The most distinctive feature of this site on the target is an exposed leucine, L149, on the loop Q146–R150, with the proline P148 on one side and the charged R150 on the other. The target is a TlpA family protein disulfide reductase from Actinomycetota, a member of a family with a thioredoxin-like fold. The binder is a nanobody, and residues are numbered sequentially along each chain.

Target sequence: MRLNLCVRALRLLFVLSLLTGAGCTKSTNANPFPPCTPHSFTSPGKPLPDCTFEGFNGSPTLRLATLRGKPTVLNFWASWCIQCIGEMPAFQQVYASLGGKVAFVGINVLNLQGETMGAGQAFAKRTGVHYKLAFDPHGLLYGHFQNPLRPAMPITVFVDARGIVKELNIGALDAKTLRQKIKTDFGIT

Starting binder sequence: QVQLQESGGGLVQAGGSLRLSCTASGRTFSELVVGWFRQAPGKEREFVATVGRSPSDTDYADSVKGRFTISRDNAKNTVYLQMNSLKPEDTAVYYCAAAREVGFGGGEPTIYWGQGTQVTVSS

Predicted complex (target, then binder):
């Protein structure tokens, strides 16, 4: 059909525009993720809530929607959590080798069992972790992964590059298990 | 304040099915995480299943996964536990439980418990 051929000829210019617009439009317009409000448990296969948190030590505010494009390991912790003490060096070890491919974010859950900003900052300094740290001052994101009938700490959430939760892990992880989950959930080694 | 009332317990032969119901009274059932626990004689109370505020947000103990299904009907303020392929090991008092999700300010949740309903699975 000549109309189809004319569309293809003008389409060289329009195809570039459509391909560019379609890609950009899908990236910017297809963000159906829930707001960061009190909500039910967020299961694997669901989108990560789009929360905004204050960063540690004057670091920029973290908006979770900005993590898309890269798989992410989210780790909920508190300074009083004995298992969190044991696992954070392992997270730092894996971050040192995979941090270029996988985003690591540690979320300090303020006010949970008396967690304070000062206690969290002192704990983080003591562990020597270098990946991104932020505060959840209202427990809003933590509440999406914490079951109040089965409370747990630490919690680690594996989020793919599209912002979809792949896995929820309850309890401490060592470096070997963390690497295995990153391989299984993201295909990254 | 939330009050929970269980029903549907009873005696059933191994391989059979039962459906437990738990009806909540009080202000806002739709704001609660609800679930089921059980306690066998001489054992500690153990988790069975929960459903979040969203009906698709379910969690199960490994021992019941694939056999039990939790569901909720917010219009009736009711949570259900469909128990299929029952085994003698499922014999216990089953308790309904409810809690508000943690949120603004965090803190420890208050857990509301029902009175329990007996489930007995005979060989």

In the starting model, the binder's V33, F37, T50, A97, A99 and I111 all pack on the target's L149. Around this greasy centre, the binder's T50 hydrogen-bonds to the target's N147, and its D59 forms a salt bridge with R150. On the far side, the binder's R53, D57 and E101 reach the target loop H39–S43, while its E108 meets Q113.

Every structure here, and every gain, loss or tie in binding, is a computational estimate rather than a measurement. Whether any of these designs really binds is unknown.

### S54T, D57R and D59Y

This mutant carries three swaps in CDR2. Once it is considered, binding to the target is expected to decrease relative to the starting design, which stays the best so far. In the starting model, the binder's D57 packs on the target's F41 and hydrogen-bonds to S43, D59 pairs with R150, and S54 has no steady contact. The new side chains cannot be placed reliably. A likely factor is charge: D59Y removes the negative partner of the target's R150. The three swaps cannot be separated.

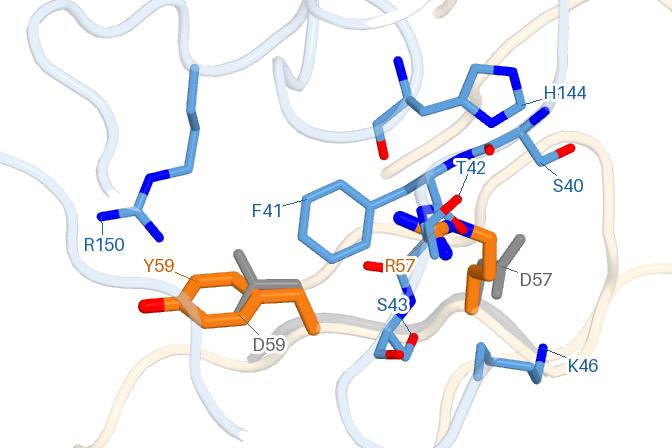
Close-up of D57R and D59Y laid onto the earlier design's pose, with old side chains in gray, new ones in orange and target residues, including S43, K46 and R150, in blue. Here and below, any dashes link polar atoms that lie close in one sampled model; a bond that most other predictions lack is treated as absent in the text.

### V33I

V33 sits in CDR1. Taken alone, the V33I mutant may well bind the target as tightly as the best design so far, by prediction, and the starting design is kept. Valine packs on the target's P148 and L149, and isoleucine does the same. The swap adds little bulk and keeps the side chain apolar, which probably explains the tie.

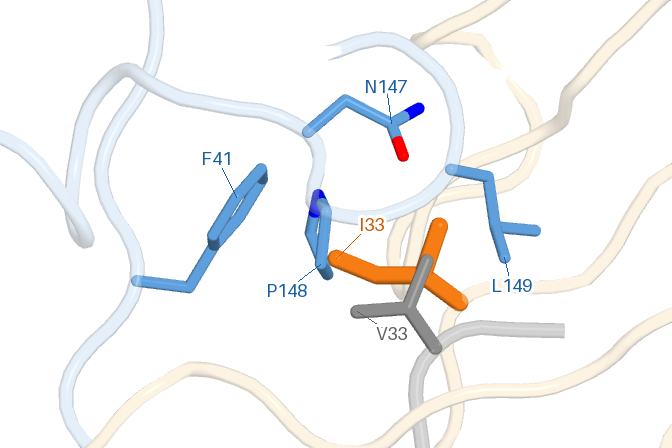
Close-up of V33I with the target's F41, N147, P148 and L149.

### T50L, S56Y and I111N

Two swaps fall in CDR2 and one, I111N, in CDR3. The mutant, modelled in complex with the target, is seemingly a weaker binder than the starting design, which remains the best so far. The binder's T50 hydrogen-bonds to the target's N147 and packs on L149; I111 also packs on L149, while S56 has no steady contact. No trustworthy placement emerges for the replacements. Leucine cannot hydrogen-bond to N147 through its side chain, a plausible part of the loss, but the blame cannot be divided among the swaps.

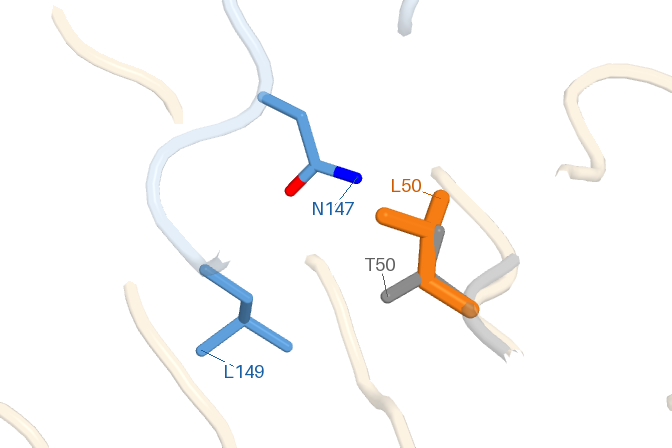
Close-up of T50L laid onto the earlier design's pose, with the target's N147 and L149.

### T50W

Here the CDR2 threonine is changed by itself. Binding-wise, the T50W mutant is predicted to be impaired, and the starting design stays in place. What is at stake is again the binder's hydrogen bond to the target's N147 and its packing on L149. The model gives no dependable position for the tryptophan. Its size is the likeliest problem, since a large ring system replaces a small side chain in the middle of the interface.

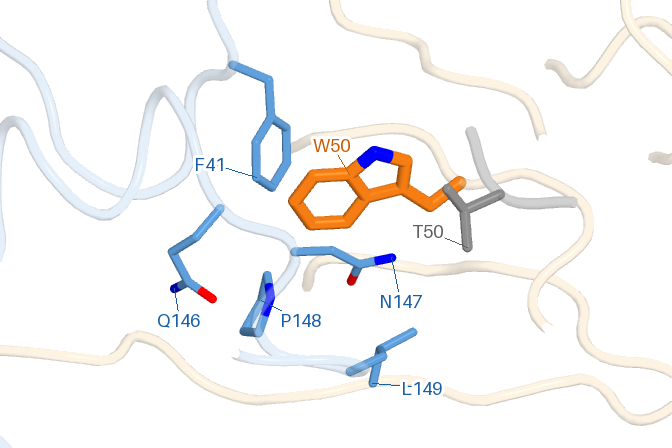
Close-up of T50W with the target's F41, Q146, N147, P148 and L149.

### V33M

This swap returns to CDR1. Swapping in V33M is predicted to leave the nanobody an equally good binder of the target, so the starting design is still the one carried forward. The pose shifts: methionine packs on the target's N147 and P148, where valine packed on P148 and L149. Elsewhere, the binder's R53 gains packing on F41, while D57 loses F41 and E101 loses H39. Methionine is longer than valine but still apolar, which may be why the change is tolerated.

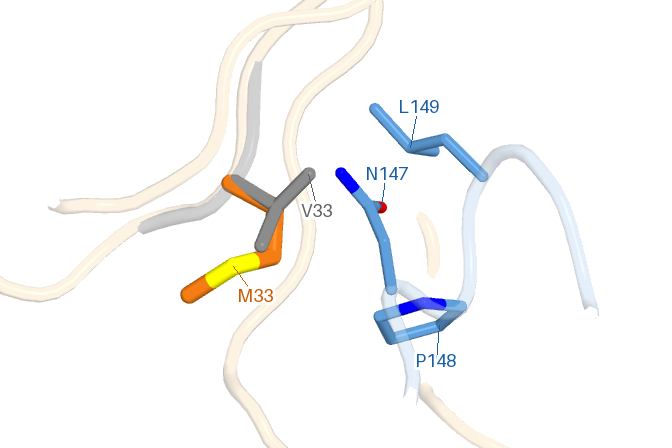
Close-up of V33M, the old binder laid onto the new pose, with the target's N147, P148 and L149.

### F104Y

F104 lies in CDR3. The F104Y mutant behaves, in the prediction, as an improved binder, and it becomes the best design so far. The original phenylalanine only grazes the target's H138, whereas the tyrosine packs on P38, H138 and L140. The binder's D57 loses its packing on F41 and E101 its packing on H39, so the gain is local. Tyrosine keeps the aromatic ring and adds a polar hydroxyl, a combination that probably suits this mixed surface.

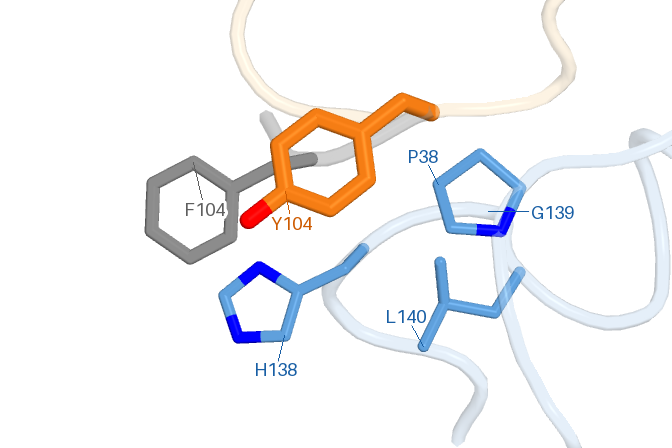
Close-up of F104Y with the target's P38, H138, G139 and L140.

### V34N

V34 sits in CDR1, next to V33. Once the V34N mutant is considered, binding to the target is expected to decrease relative to the best design so far, and the F104Y design is kept. Both valine and asparagine come only marginally near the target's L149. Around them, the binder's V33 gains packing on N147, but T50 loses its packing on L149. A polar side chain is probably a poor match for this apolar neighbourhood.

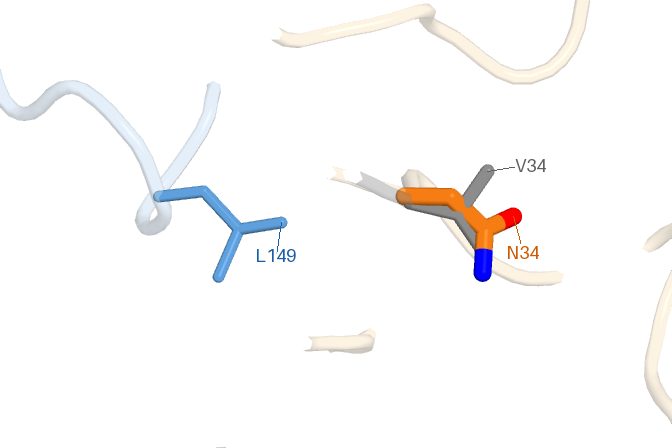
Close-up of V34N, the old binder laid onto the new pose, with the target's L149.

### A97S

A97 is at the start of CDR3. Taken alone, the A97S mutant may well bind the target as tightly as the best design so far, according to the model, and the F104Y design is retained. Alanine and serine both pack on the target's L149. The binder's I111 loses L149, but R53 gains S40, D57 gains F41 and E101 gains H39. Serine is nearly as small as alanine, which probably lets it fit.

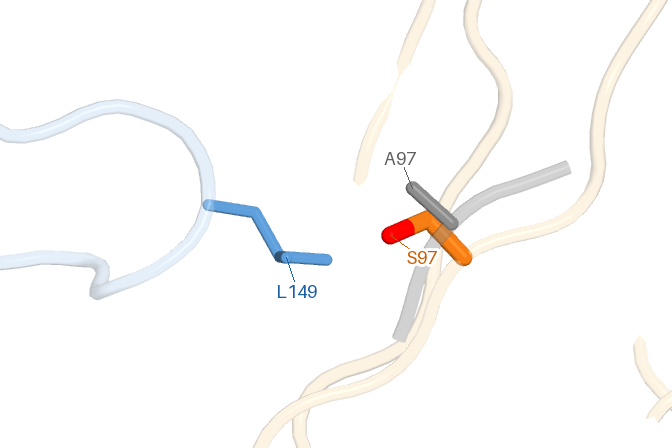
Close-up of A97S with the target's L149.

### A97I, G103V and Y104S

All three swaps are in CDR3. The mutant, modelled in complex with the target, is seemingly a much weaker binder, and the F104Y design stays the best so far. In that design, the binder's A97 packs on the target's L149, Y104 packs on P38, H138 and L140, and G103 lies loosely near H138, G139 and L140. Where the new side chains would settle is unclear. Serine lacks the aromatic ring of Y104, a likely contributor, though the other two swaps may matter as much.

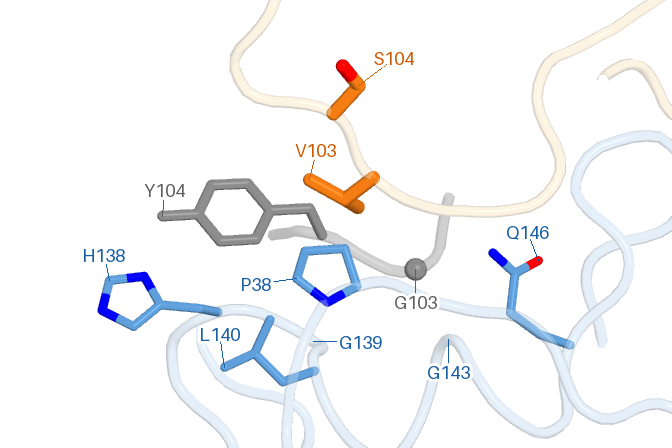
Close-up of G103V and Y104S laid onto the earlier design's pose, with target residues including P38, H138 and L140.

### A99K, Y104W and P109G

These three swaps are also in CDR3. Binding-wise, the mutant is predicted to be badly impaired, so the F104Y design is kept. The binder's A99 packs on the target's P148 and L149, P109 on P148, and Y104 on P38, H138 and L140. None of the replacements settles into a reliable position. Lysine at 99 would put a long, charged side chain where a small apolar one sits, a plausible source of trouble, but the combination isolates nothing.

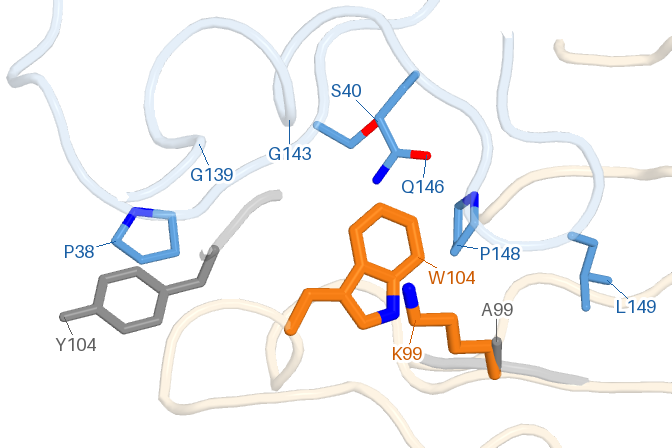
Close-up of A99K and Y104W laid onto the earlier design's pose, with target residues including P38, G139, P148 and L149.

### G52Y

G52 is in CDR2. Swapping in G52Y is predicted to leave the nanobody a much stronger binder of the target, and this mutant, which keeps Y104, becomes the best design so far. Glycine has no steady contact; tyrosine packs on the target's F41 and N147. The pose shifts as well. The binder's F37 gains R150, and D57 gains a hydrogen bond to S43 and a salt bridge with K46, while T50 and A99 lose L149. The new aromatic surface, where there was no side chain, is the most likely reason for the gain.

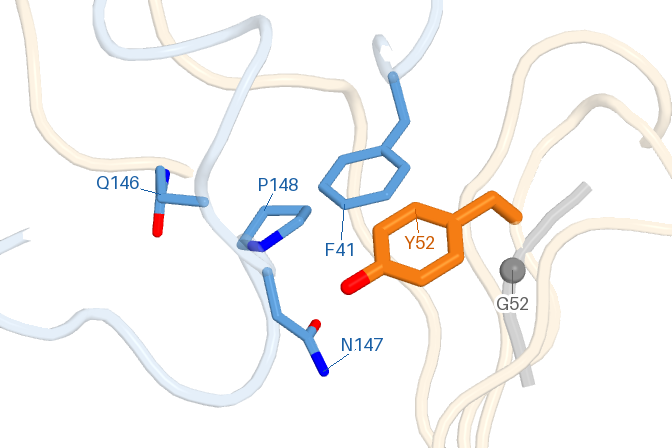
Close-up of G52Y with the target's F41, Q146, N147 and P148.

### E101Y

E101 is a CDR3 residue. The E101Y mutant behaves, in the prediction, as a binder equivalent to the best design so far, and the G52Y design stands. Glutamate packs on the target's H39 and S40. Tyrosine packs on P38, S40 and F41, and its side chain hydrogen-bonds to the backbone of F41. The binder's R53 also gains a hydrogen bond to the backbone of H39. These contacts look richer, and they do not explain why the outcome is only level.

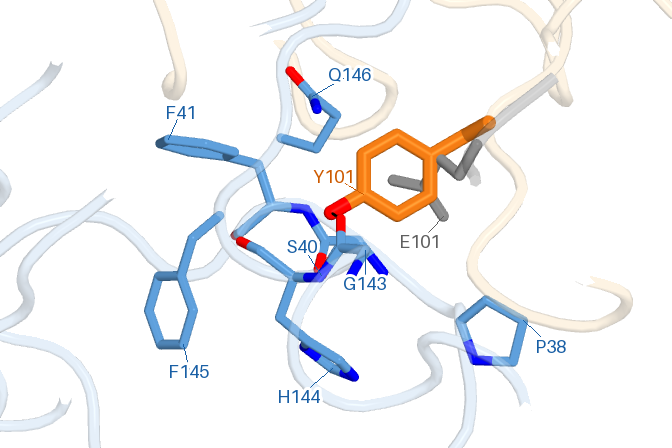
Close-up of E101Y with target residues including P38, S40 and F41.

### T50L, P109E and I111L

One swap is in CDR2 and two are in CDR3. Once this mutant is considered, binding to the target is expected to decrease sharply relative to the best design so far, and the G52Y design is kept. There, the binder's T50 hydrogen-bonds to and packs on the target's N147, P109 packs on P148, and I111 packs on L149. The replacements have no dependable placement. Leucine's inability to keep the hydrogen bond to N147 may contribute, but the three effects are tangled together.

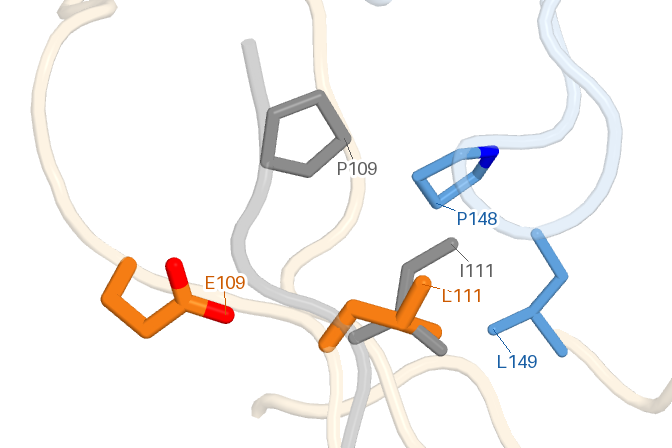
Close-up of P109E and I111L laid onto the earlier design's pose, with the target's P148 and L149.

### A99M

A99 is in CDR3. Taken alone, the A99M mutant may well bind the target far less tightly than the best design so far, by prediction, and the G52Y design is retained. Alanine packs on the target's P148; methionine packs on both P148 and L149. The binder's R53 also gains H39 and D59 a hydrogen bond to N147, while F37 loses R150 and P109 loses P148. The contact changes do not account for so large a drop. Crowding by the longer side chain is a reasonable guess.

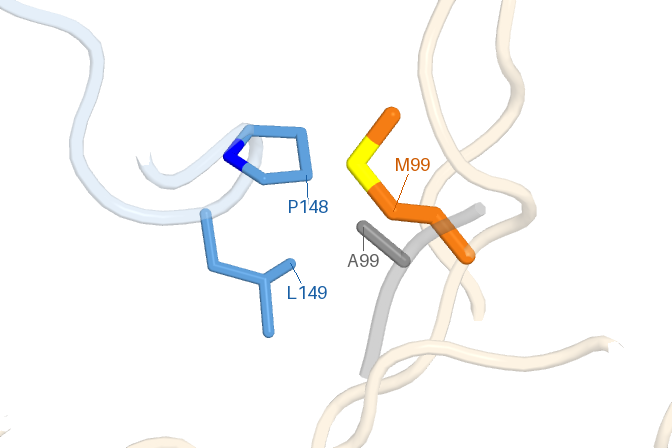
Close-up of A99M with the target's P148 and L149.

### Y52G, E101F and V102P

The first swap restores the original CDR2 glycine; the others are in CDR3. The mutant, modelled in complex with the target, is seemingly a much weaker binder, leaving the G52Y design as the best so far. The binder's residue 52 loses its packing on the target's F41 and N147. F101 turns to Y142, G143, Q146 and P148, away from H39 and S40, and residue 102 has only marginal contact before and after. As the pose shifts, D57 loses both S43 and K46. Loss of the tyrosine ring at 52 probably contributes, though the other swaps may too.

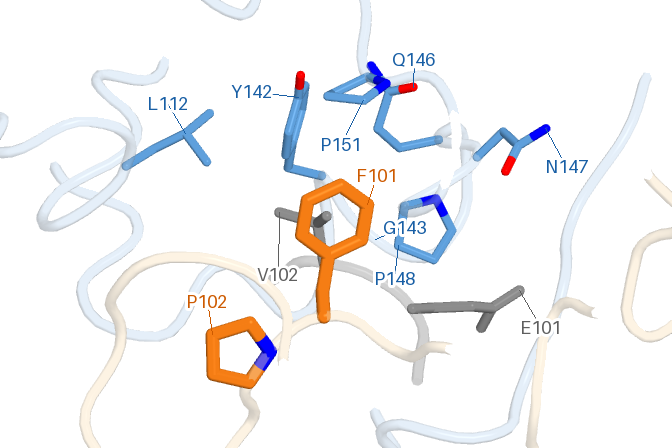
Close-up of E101F and V102P, the old binder laid onto the new pose, with target residues including Y142, G143, Q146 and P148.

### V34M, E101Y and G107L

V34M is in CDR1 and the other two swaps are in CDR3. Binding-wise, the mutant is predicted to be improved, and all three swaps are carried forward. M34 still only skims the target's L149. Y101 packs on H39 and S40, and its side chain hydrogen-bonds to the backbone of F41. L107 packs on N111, L112, H138 and G139, where glycine had no steady contact. E101Y made no difference alone, so the gain probably depends on the other swaps; the new apolar packing of L107 is a plausible source.

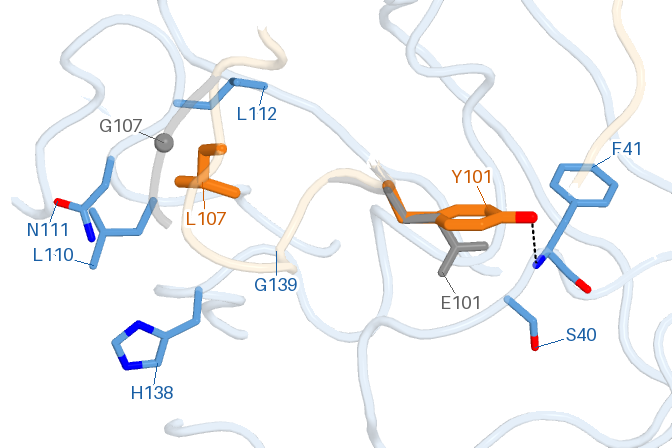
Close-up of E101Y and G107L with target residues including S40, F41, N111, L112 and H138.

### R100Y

R100 is in CDR3, beside Y101. Swapping in R100Y is predicted to leave the nanobody a stronger binder of the target, and this mutant becomes the best design so far. Both arginine and tyrosine come only marginally near the target's P148. The changes appear around them: the binder's Y101 gains P38, V102 gains P148 and Y104 gains H39, while P109 loses P148. Residue 100's own contacts do not explain the gain, so an indirect effect on its neighbours is the likeliest reading.

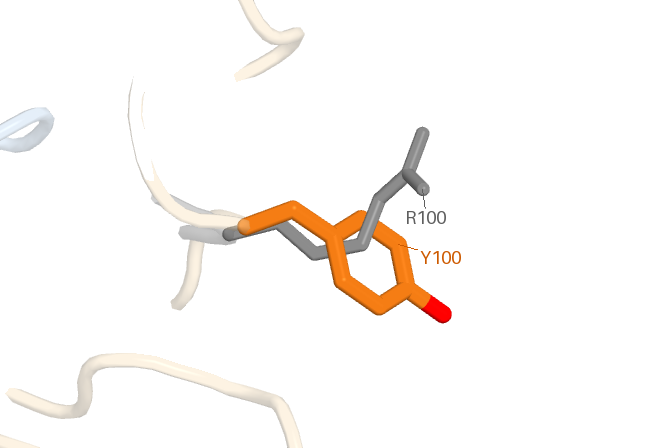
Close-up of R100Y, with no target residue close enough to be drawn.

### A99L

This swap changes the CDR3 alanine again. The A99L mutant behaves, in the prediction, as a severely compromised binder, and the R100Y design is kept. Alanine and leucine both pack on the target's P148, but the pose shifts. The binder's Y52 gains P148, and D59 gains a hydrogen bond to N147 and a salt bridge with R150. Against that, R53 loses the backbone of H39, D57 loses S43 and A97 loses L149. The extra bulk at 99 probably forces this rearrangement.

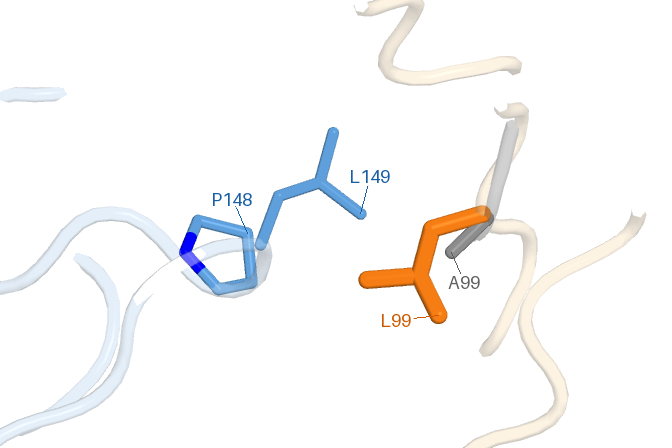
Close-up of A99L, the old binder laid onto the new pose, with the target's P148 and L149.

### The best design

The overall best is the R100Y mutant, which combines V34M, G52Y, R100Y, E101Y, F104Y and G107L. It is predicted to bind far better than the starting design.

Final binder sequence: QVQLQESGGGLVQAGGSLRLSCTASGRTFSELVMGWFRQAPGKEREFVATVYRSPSDTDYADSVKGRFTISRDNAKNTVYLQMNSLKPEDTAVYYCAAAYYVGYGGLEPTIYWGQGTQVTVSS

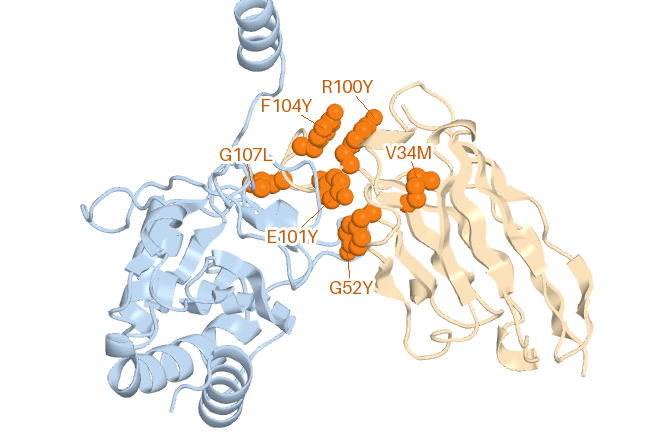
The whole final complex, with the target in pale blue, the binder in pale orange and the side chains that differ from the start as orange spheres.

### What this target wants from a binder

The predictions favor a compact apolar centre against the target's P148 and L149, ringed by tyrosines and a few polar contacts. At the centre, binder position 99 should stay small: methionine and leucine each cost a great deal alone. Position 97 accepts alanine or serine; isoleucine appears only in a failing combination. Position 33 takes valine, isoleucine or methionine equally well. Position 34 disfavors asparagine, while methionine is present in a gaining combination.

Threonine suits position 50, where it hydrogen-bonds to the target's N147. Tryptophan there is predicted to weaken binding, and leucine appears only in weaker combinations.

Tyrosine at 52, against the target's F41 and N147, brings the largest gain from a single swap. Tyrosine at 104 also helps alone. Tyrosine at 101 reaches the target's P38–F41 but merely matches glutamate when tested alone. Tyrosine at 100 helps for reasons its own contacts do not show. Leucine at 107 is promising, packing on the target's N111, L112 and H138, but it was never tested alone.

Keeping D57, which hydrogen-bonds to the target's S43, looks prudent. The case for D59 is less certain, because its salt bridge with R150 is absent from the final model. P109 and I111 changed only in losing combinations, so keeping them is cautious rather than proven. Above all, the predictions advise against bulk at 99 or 50 and polarity at 34.